Client: How does an antibody grip a helical surface where positive and negative charges sit among small nonpolar side chains? My target is (4S)-4-hydroxy-5-phosphonooxypentane-2,3-dione isomerase from Pseudomonadota.

Target: MFAVVVTFEIEQERMEEFLPAMQANARQSLAQEPGCHQFDVCTDPSRPAEVFLYELYSDAAAFAEHLDSAHFKTFDRVVAPMIRAKTVSTYSKVVQ

Starting Fv: VH: QVQLQQSGPRLVRPSQTLSLTCAISGDSISNSDAFWSWIRQSPSRGLEWLGRTRAISGYPNDYAVSVKSRITVNPDTSRNQFTLQLNSVTPEDTALYYCARLFLSYDDGYAYFDYWGQGTLVTVSS VL: QSALTQPASVSGSPGQSITISCTGTSSDIGYYDDVSWYQQHPDKAPKVLLYEVKKRPSGVSSRFSGSKSGNTASLTISGLQAEDQADYHCSSYAEGGYYVFGGGTKLTVL

Co-folded model of the target and the binder:
């Protein structure tokens, strides 16, 4: 299993627009990508501009396929102006 | 066939508001896979992207930093058209103005300006 | 000034190949691989030739090809024809989610 952890800082006035797009991308990834096993979209009221993702893939190649997917590329073009900051960390060892 | 038809005044005085309209046929302004954009062209600057609207209620527009304080793009779903308003114009705003569609294909992942209006040359002069 | 730098003009003879460059900052052209090229004949709106660096829409001749290395994209036109005489514009989707264009290149077919 290959884990991908993403933290976004979103323009707070764009959050109502960002979250539905991210949730749709998560659902499309789970439905259309055999190598995408989990895609959590997390928020916390105490940090209203933050979005946290926990994504789980078969391997790094499956994550590369996610990044090359039409639904991800289109999502990324829509939301790019809403993002203040983005951090991505990957983990090649996952114990469940 | 998608077609974009522009209209509006061709002469505007300095400090006034430039206002243009783009009427859409062959597609809906509410097409959730499209951004409706304004792009201008001048000899000194070439093509310059000004902004886009995704004519969906509650969604903010995206604007170029260079004009952000002066620009508004207004979708009109009842007339299937969108407008450009550029406030406080100067002679540097003299340009050939285009409206254009950016179509976002979720199936193919492509995005480019596939349909353009005919262009409206707007002169800002006293 | 334009965010992307193109040569102001290029020329070639019928049957030859020419290349038009398009260079910008990492933020403007190096962040995404989302470069497009547009052809513009006099008094006409631009028409897309390539997107995503090298992909051709349906109906665009295979004489048009594209590449990108680092912060420089290139359009190559092979087998030049008289109707290729036009202005050529590059564009990129920049970091931060906006579009930038080059200043344009006038191609003369001699």
């Amino acid at each position: 299993m290959f884990a991908v952890v993403v933290t976004f800082e979103i323009e707070q006035e764009r959050m109502e627009e960002f979250l539905p797009a991210m949730q749709a991308n998560a659902r499309q990834s789970l439905a259309q990508e055999p190598g995408c096993h989990q895609f959590d979209v997390c928020t916390d009221p105490s940090r209203p501009a933050e979005v946290f993702l926990y994504e789980l893939y078969s391997d790094a190649a499956a994550f590369a396929e996610h990044l090359d997917s039409a639904h991800f590329k289109t999502f990324d073009r829509v939301v790019a102006p809403m993002i203040r900051a983005k951090t991505v960390s990957t983990y090649s060892k996952v114990v469940q | 066939q998608v077609q974009l038809q522009q209209s509006g005044p061709r002469l505007v005085r300095p400090s006034q508001t430039l206002s243009l309209t783009c009427a859409i046929s062959g597609d809906s302004i509410s097409n959730s896979d499209a951004f409706w954009s304004w792009i201008r062209q001048s000899p000194s600057r070439g093509l310059e992207w000004l902004g886009r609207t995704r004519a969906i209620s509650g969604y903010p527009n995206d604007y170029a930093v260079s004009v952000k304080s002066r620009i508004t793009v207004n979708p009109d779903t009842s007339r299937n058209q969108f407008t450009l308003q550029l406030n406080s114009v100067t002679p540097e705003d003299t340009a050939l103005y285009y409206c254009a569609r950016l179509f976002l294909s979720y199936d193919d992942g492509y995005a480019y300006f596939d349909y353009w209006g005919q262009g409206t040359l707007v002169t800002v002069s006293s | 000034q334009s965010a992307l730098t193109q040569p102001a003009s290029v020329s070639g003879s019928p049957g030859q190949s020419i290349t038009i460059s398009c260079t910008g900052t990492s933020s403007d052209i190096g962040y995404y691989d989302d470069v497009s090229w547009y052809q513009q004949h006099p008094d006409k709106a631009p028409k897309v030739l390539l997107y995503e660096v090298k992909k051709r829409p349906s109906g665009v001749s295979s004489r048009f090809s594209g590449s990108k290395s680092g912060n420089t994209a290139s359009l190559t036109i092979s087998g030049l024809q008289a109707e290729d005489q036009a202005d050529y514009h590059c564009s990129s989707y920049a970091e931060g989610g906006y579009y930038v264009f080059g200043g344009g290149t006038k191609l003369t077919v001699l």

Consultant: It has to accommodate the charges while covering the greasy patches between them. With each chain numbered sequentially, the site includes target Lys73, Asp76 and Arg77 beside Val78, Ala80 and Pro81. Every structure and binding effect here is computed rather than measured.

Client: I only have budget for improvements. VL Gly96 grazes target Ala80 and Pro81. Does p.Gly96Ala qualify?

Consultant: It doesn't; predicted binding goes down, so the starting design remains the baseline. No reliable pose emerges, leaving the cause unclear.

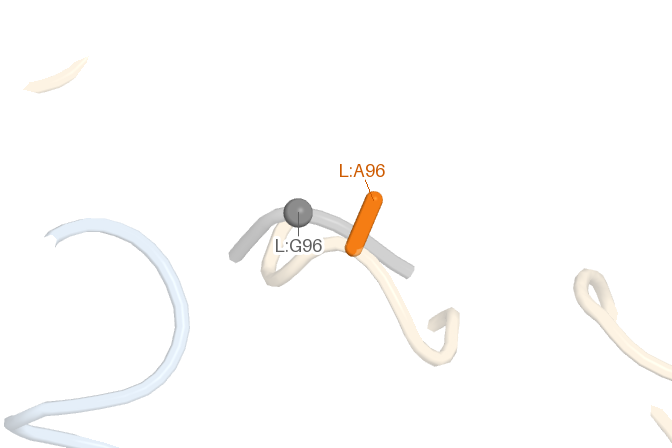
VL p.Gly96Ala, old side chain gray and new orange, with no target residue (blue in close-ups) near enough to draw. In every panel, a dashed line is a polar contact in that particular model; the discussion ignores those that don't recur across predictions.

Client: VH Arg54 brushes target Val78. Would p.Arg54Phe be preferred over the baseline?

Consultant: No, the baseline is predicted to bind far better. The variant can't be placed confidently; perhaps this spot needs a charged or polar side chain.

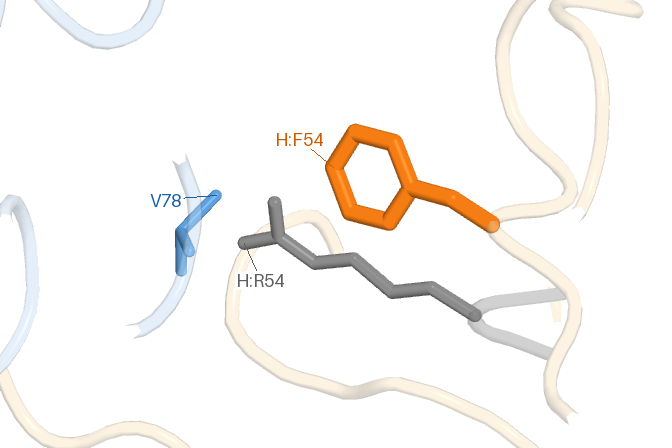
VH p.Arg54Phe beside target Val78.

Client: Does VH p.Arg54Leu/VL p.Tyr93Asp make a better binder? The tyrosine lies against target Arg77 and Ala80 and hydrogen-bonds to Arg77's backbone.

Consultant: No, a worse one in the model, with an uncertain pose. Losing either VH Arg54 or the ring could be responsible.

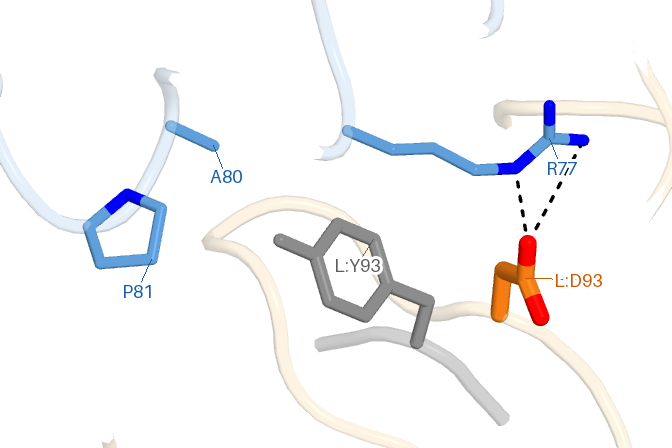
VL p.Tyr93Asp with target Arg77, Ala80 and Pro81.

Client: VH Tyr59 rests on target Glu17, and VL Gly97 skims target Ala80 and Pro81. Is VH p.Tyr59Lys/VL p.Gly97Val worth funding?

Consultant: It isn't; predicted binding drops sharply, leaving no dependable pose. Lost ring packing or a strained loop might outweigh any attraction between lysine and glutamate.

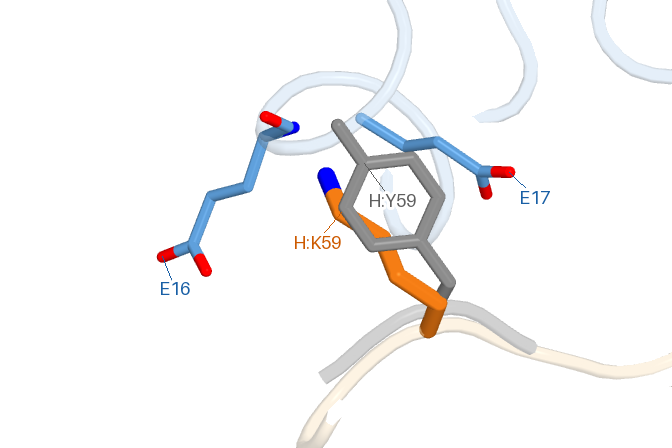
VH p.Tyr59Lys laid onto the baseline pose, near target Glu16 and Glu17.

Client: Would VL p.Tyr93Phe be preferred? It removes the hydroxyl that bonds to target Arg77's backbone.

Consultant: Yes, it's predicted to bind better and becomes the baseline. The ring still covers target Arg77 and Ala80. Possibly the hydrogen bond doesn't repay the cost of stripping water from the hydroxyl.

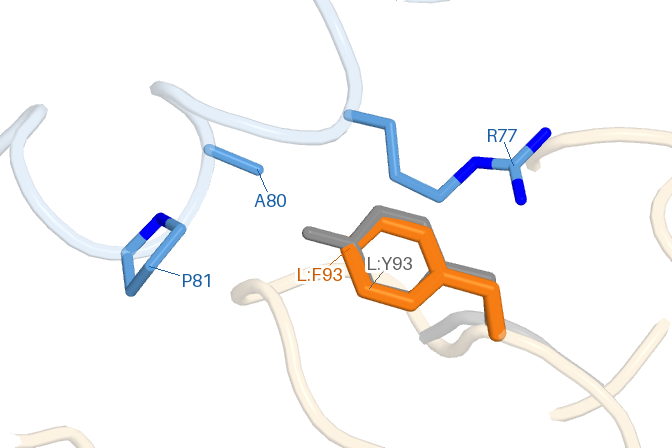
VL p.Tyr93Phe with target Arg77, Ala80 and Pro81.

Client: VH Phe35 contacts target Val78, and VL Asp34 salt-bridges target Arg77. Does VH p.Phe35Trp/VL p.Asp34Asn improve the binder?

Consultant: No, it's predicted to be far worse, without a trustworthy pose. Asparagine lacks the bridge's charge and tryptophan may crowd the valine, but this step can't separate them.

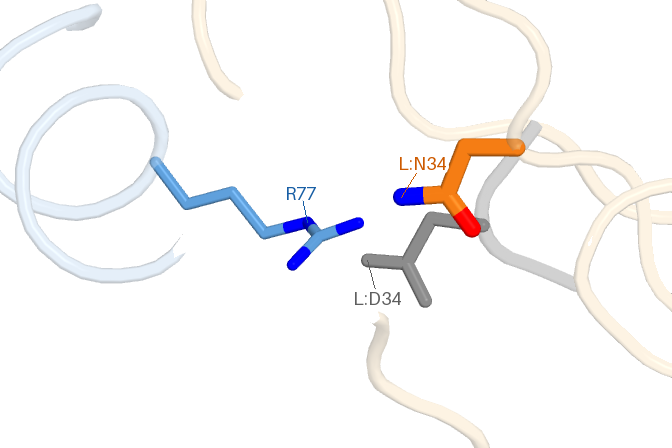
VL p.Asp34Asn beside target Arg77.

Client: Back at VL Gly96, on the fringe of target Ala80 and Pro81, does p.Gly96Ser fit my budget?

Consultant: It doesn't; predicted binding declines. Serine makes the same faint contacts, and VL Tyr98 now leans on target Pro81, so the contacts don't explain the loss.

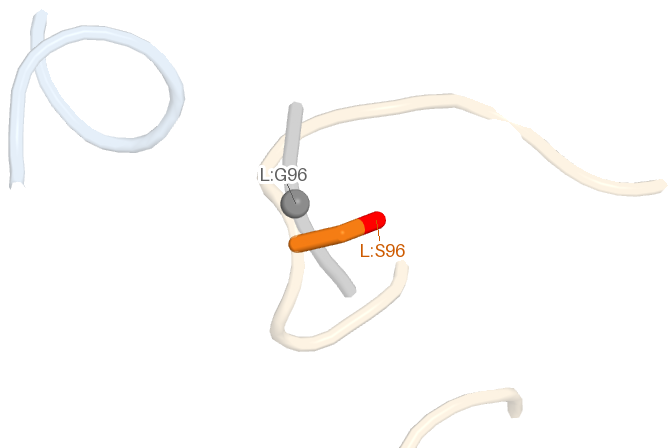
VL p.Gly96Ser, with no target residue near enough to draw.

Client: Would VH p.Tyr110Phe/VL p.Asp34Asn beat the baseline? That tyrosine has no lasting target contact, while the aspartate pairs with target Arg77.

Consultant: No, computed binding strongly favors the baseline, and the variant's pose is unresolved. Both steps that neutralize VL Asp34 fare badly, which casts suspicion on the lost salt bridge without isolating it.

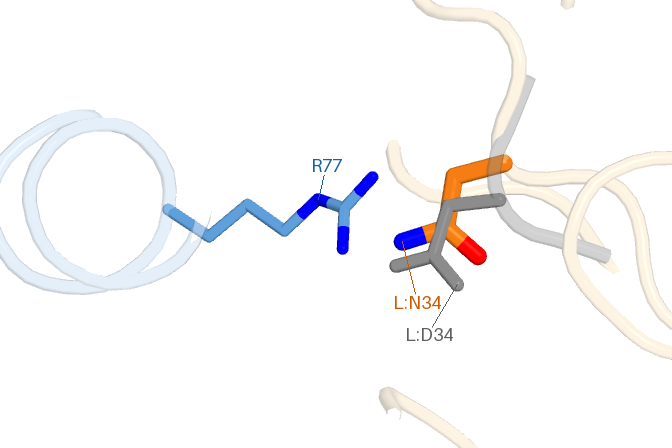
VL p.Asp34Asn next to target Arg77.

Client: VH Asn61 just reaches target Arg14, and VL Tyr32 lightly touches target Asp76 and Ala80. Does VH p.Asn61Gln/VL p.Tyr32Phe make a better binder?

Consultant: No, a much worse one by prediction. Both mutations are conservative, and without a credible pose the size of the drop is unexplained.

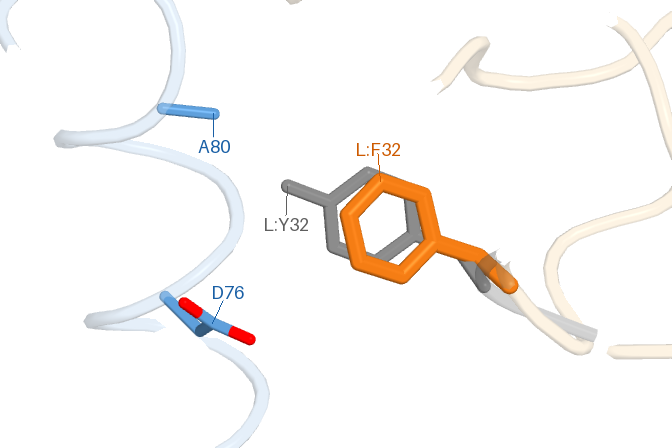
VL p.Tyr32Phe laid onto the baseline pose, near target Asp76 and Ala80.

Client: Does VL p.Phe93Tyr/VL p.Tyr99Thr qualify? The phenylalanine covers target Arg77 and Ala80; VL Tyr99 makes no persistent target contact.

Consultant: It doesn't; modelled binding goes down. The restored tyrosine bonds to target Arg77's backbone again but no longer presses on Ala80. That fits a preference for phenylalanine, though the threonine may contribute.

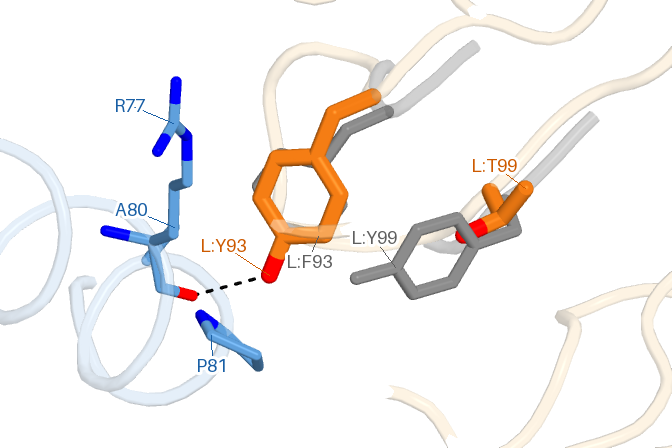
VL p.Phe93Tyr/VL p.Tyr99Thr with target Arg77, Ala80 and Pro81.

Client: VH Gly109 skims target Ala70, Lys73, Thr74 and Arg77, as VL Gly96 does target Ala80 and Pro81. Would VH p.Gly109Phe/VL p.Gly96Tyr be preferred?

Consultant: Yes, it's predicted to bind better, and both mutations join the baseline. VH Phe109 settles against all four neighbors, and VH Tyr106 gains packing with target His71 and Phe75, while VL Tyr96 stays peripheral. The phenylalanine probably fills a gap, but neither mutation is assessed alone.

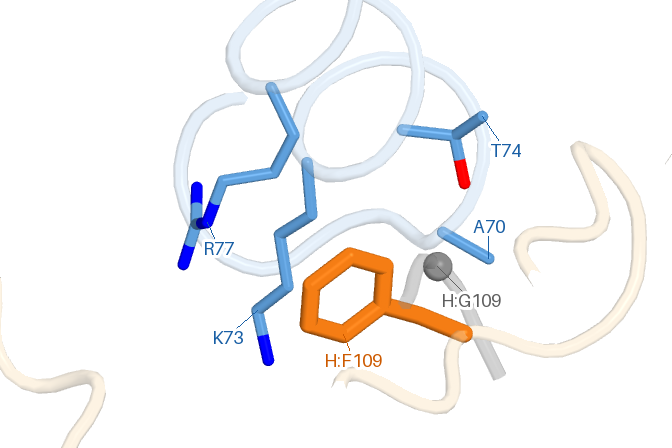
VH p.Gly109Phe with target Ala70, Lys73, Thr74 and Arg77.

Client: VH Asp108 grazes target Ala70, and VL Tyr32 brushes target Asp76, Arg77 and Ala80. Does VH p.Asp108Glu/VL p.Tyr32Arg improve the binder?

Consultant: Yes, in the prediction it does, and both carry forward. VL Arg32 salt-bridges target Asp76, though it sits near positive Arg77. VH Glu108 still only grazes target Ala70, and VH Arg52 gains a hydrogen bond to target Val78's backbone. The new charge pair is a plausible cause, but it isn't isolated.

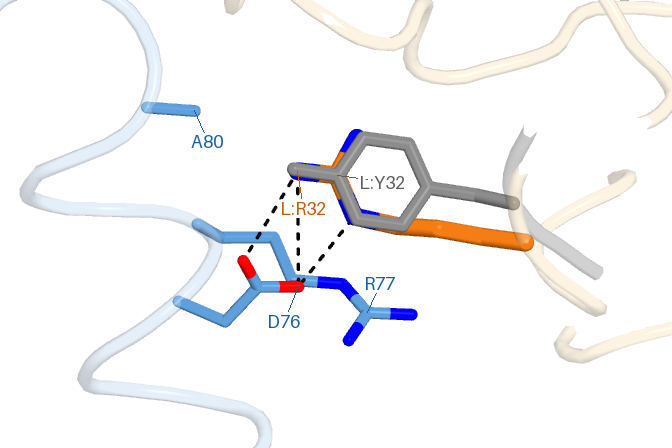
VL p.Tyr32Arg with target Asp76, Arg77 and Ala80.

Client: Is VL p.Tyr31Asn/VL p.Arg32Tyr worth funding? VL Tyr31 has no stable target contact, and the arginine bridges to target Asp76.

Consultant: It isn't; predicted binding falls steeply, and the placement is uncertain. Losing the bridge probably hurts, and VL Tyr31 might also support the loop.

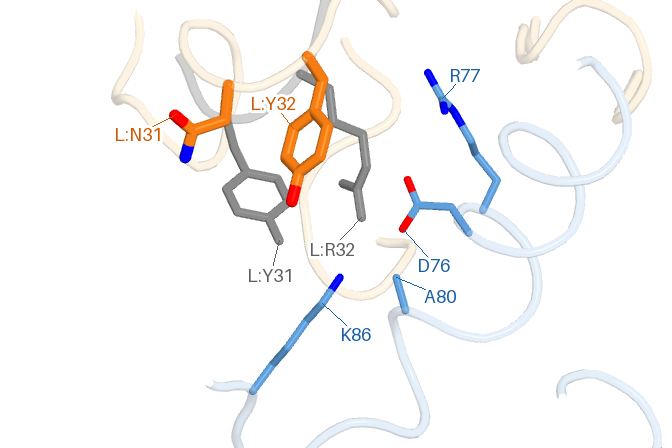
VL p.Tyr31Asn/VL p.Arg32Tyr laid onto the baseline pose, near target Asp76, Arg77, Ala80 and Lys86.

Client: VH Arg52 hydrogen-bonds to the backbone of target Arg77 and Val78, and VL Phe93 covers target Arg77 and Ala80. Would VH p.Arg52Tyr/VL p.Phe93Asp be preferred?

Consultant: No, the baseline is expected to bind far better. No convincing pose appears; the variant may lose backbone bonds and ring packing together.

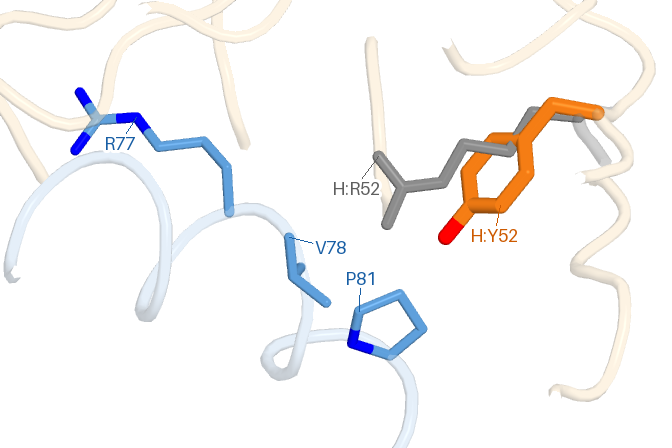
VH p.Arg52Tyr laid onto the baseline pose, near target Arg77, Val78 and Pro81.

Client: VH Phe35 rests on target Val78, and VL Arg32 pairs with target Asp76. Does VH p.Phe35Leu/VL p.Arg32Ser make a better binder?

Consultant: No, a far worse one in the model, with a doubtful pose. Serine can't form the salt bridge, and leucine may cover the valine less well; either could matter.

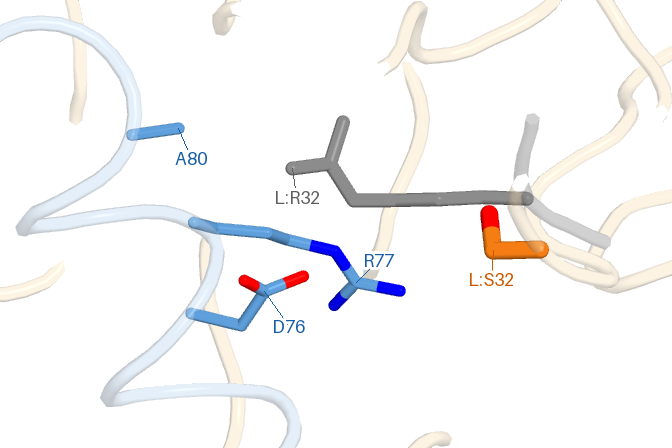
VL p.Arg32Ser with target Asp76, Arg77 and Ala80.

Client: Does VH p.Arg52Gln qualify? It replaces the arginine holding the backbone of target Arg77 and Val78.

Consultant: It doesn't; predicted binding goes down. Glutamine keeps no consistent target contact. Elsewhere, VH Leu104 meets target Thr74 and VL Tyr99 hydrogen-bonds to target Arg77, while VL Asp34 stops packing against that arginine and VL Arg32 no longer lies close to it. Glutamine is probably too short to reach the backbone, and these shifts apparently don't compensate.

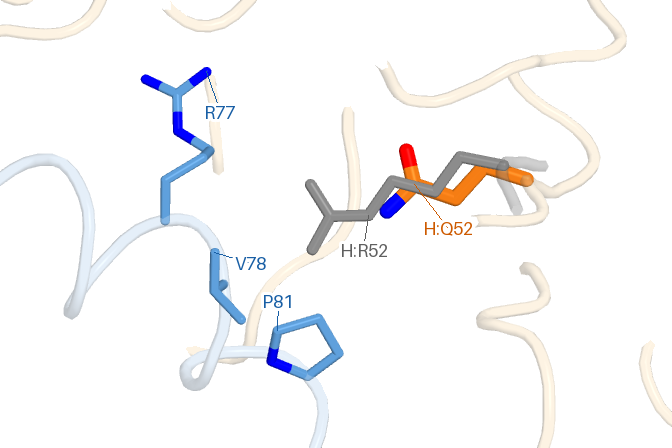
VH p.Arg52Gln with target Arg77, Val78 and Pro81.

Client: Which design comes out on top?

Consultant: The one carrying VH p.Asp108Glu/p.Gly109Phe and VL p.Tyr32Arg/p.Tyr93Phe/p.Gly96Tyr. It's predicted to bind far better than the start, with a confidently modelled interface.

Final Fv: VH: QVQLQQSGPRLVRPSQTLSLTCAISGDSISNSDAFWSWIRQSPSRGLEWLGRTRAISGYPNDYAVSVKSRITVNPDTSRNQFTLQLNSVTPEDTALYYCARLFLSYDEFYAYFDYWGQGTLVTVSS VL: QSALTQPASVSGSPGQSITISCTGTSSDIGYRDDVSWYQQHPDKAPKVLLYEVKKRPSGVSSRFSGSKSGNTASLTISGLQAEDQADYHCSSFAEYGYYVFGGGTKLTVL

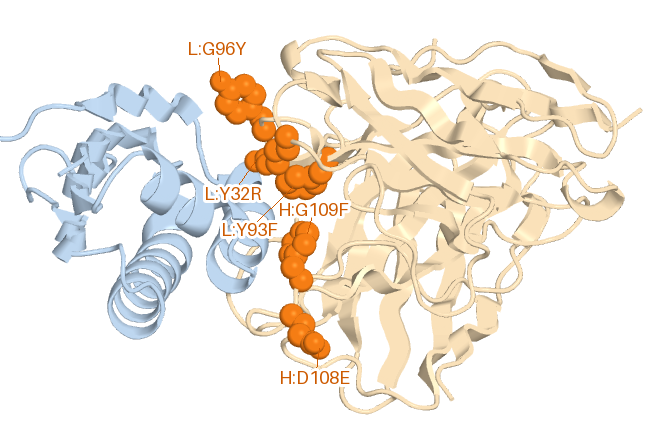
The whole final complex, target pale blue and binder pale orange, with side chains that differ from the start as orange spheres.

Client: So what does this target want from a binder?

Consultant: The predictions favor aromatic rings against its helical surface: VH Phe109 across target Ala70, Lys73, Thr74 and Arg77; VH Tyr106 on target His71, Thr74 and Phe75; VH Phe35 on target Val78; and VL Phe93 on target Arg77 and Ala80.

They also favor a long hydrogen-bond donor, VH Arg52, reaching the target backbone, along with matched charges. VL Arg32, Asp34 and Glu52 pair with target Asp76, Arg77 and Lys73 respectively, while VH Arg54 and Asp62 pair with target Glu17 and Arg14.

They argue against shortening VH Arg52, making VH Arg54 hydrophobic, or putting alanine or serine at VL position 96. Neutralizing VL Asp34, replacing VL Arg32 and putting aspartate at VL position 93 also look unfavorable, though that evidence comes only from paired mutations.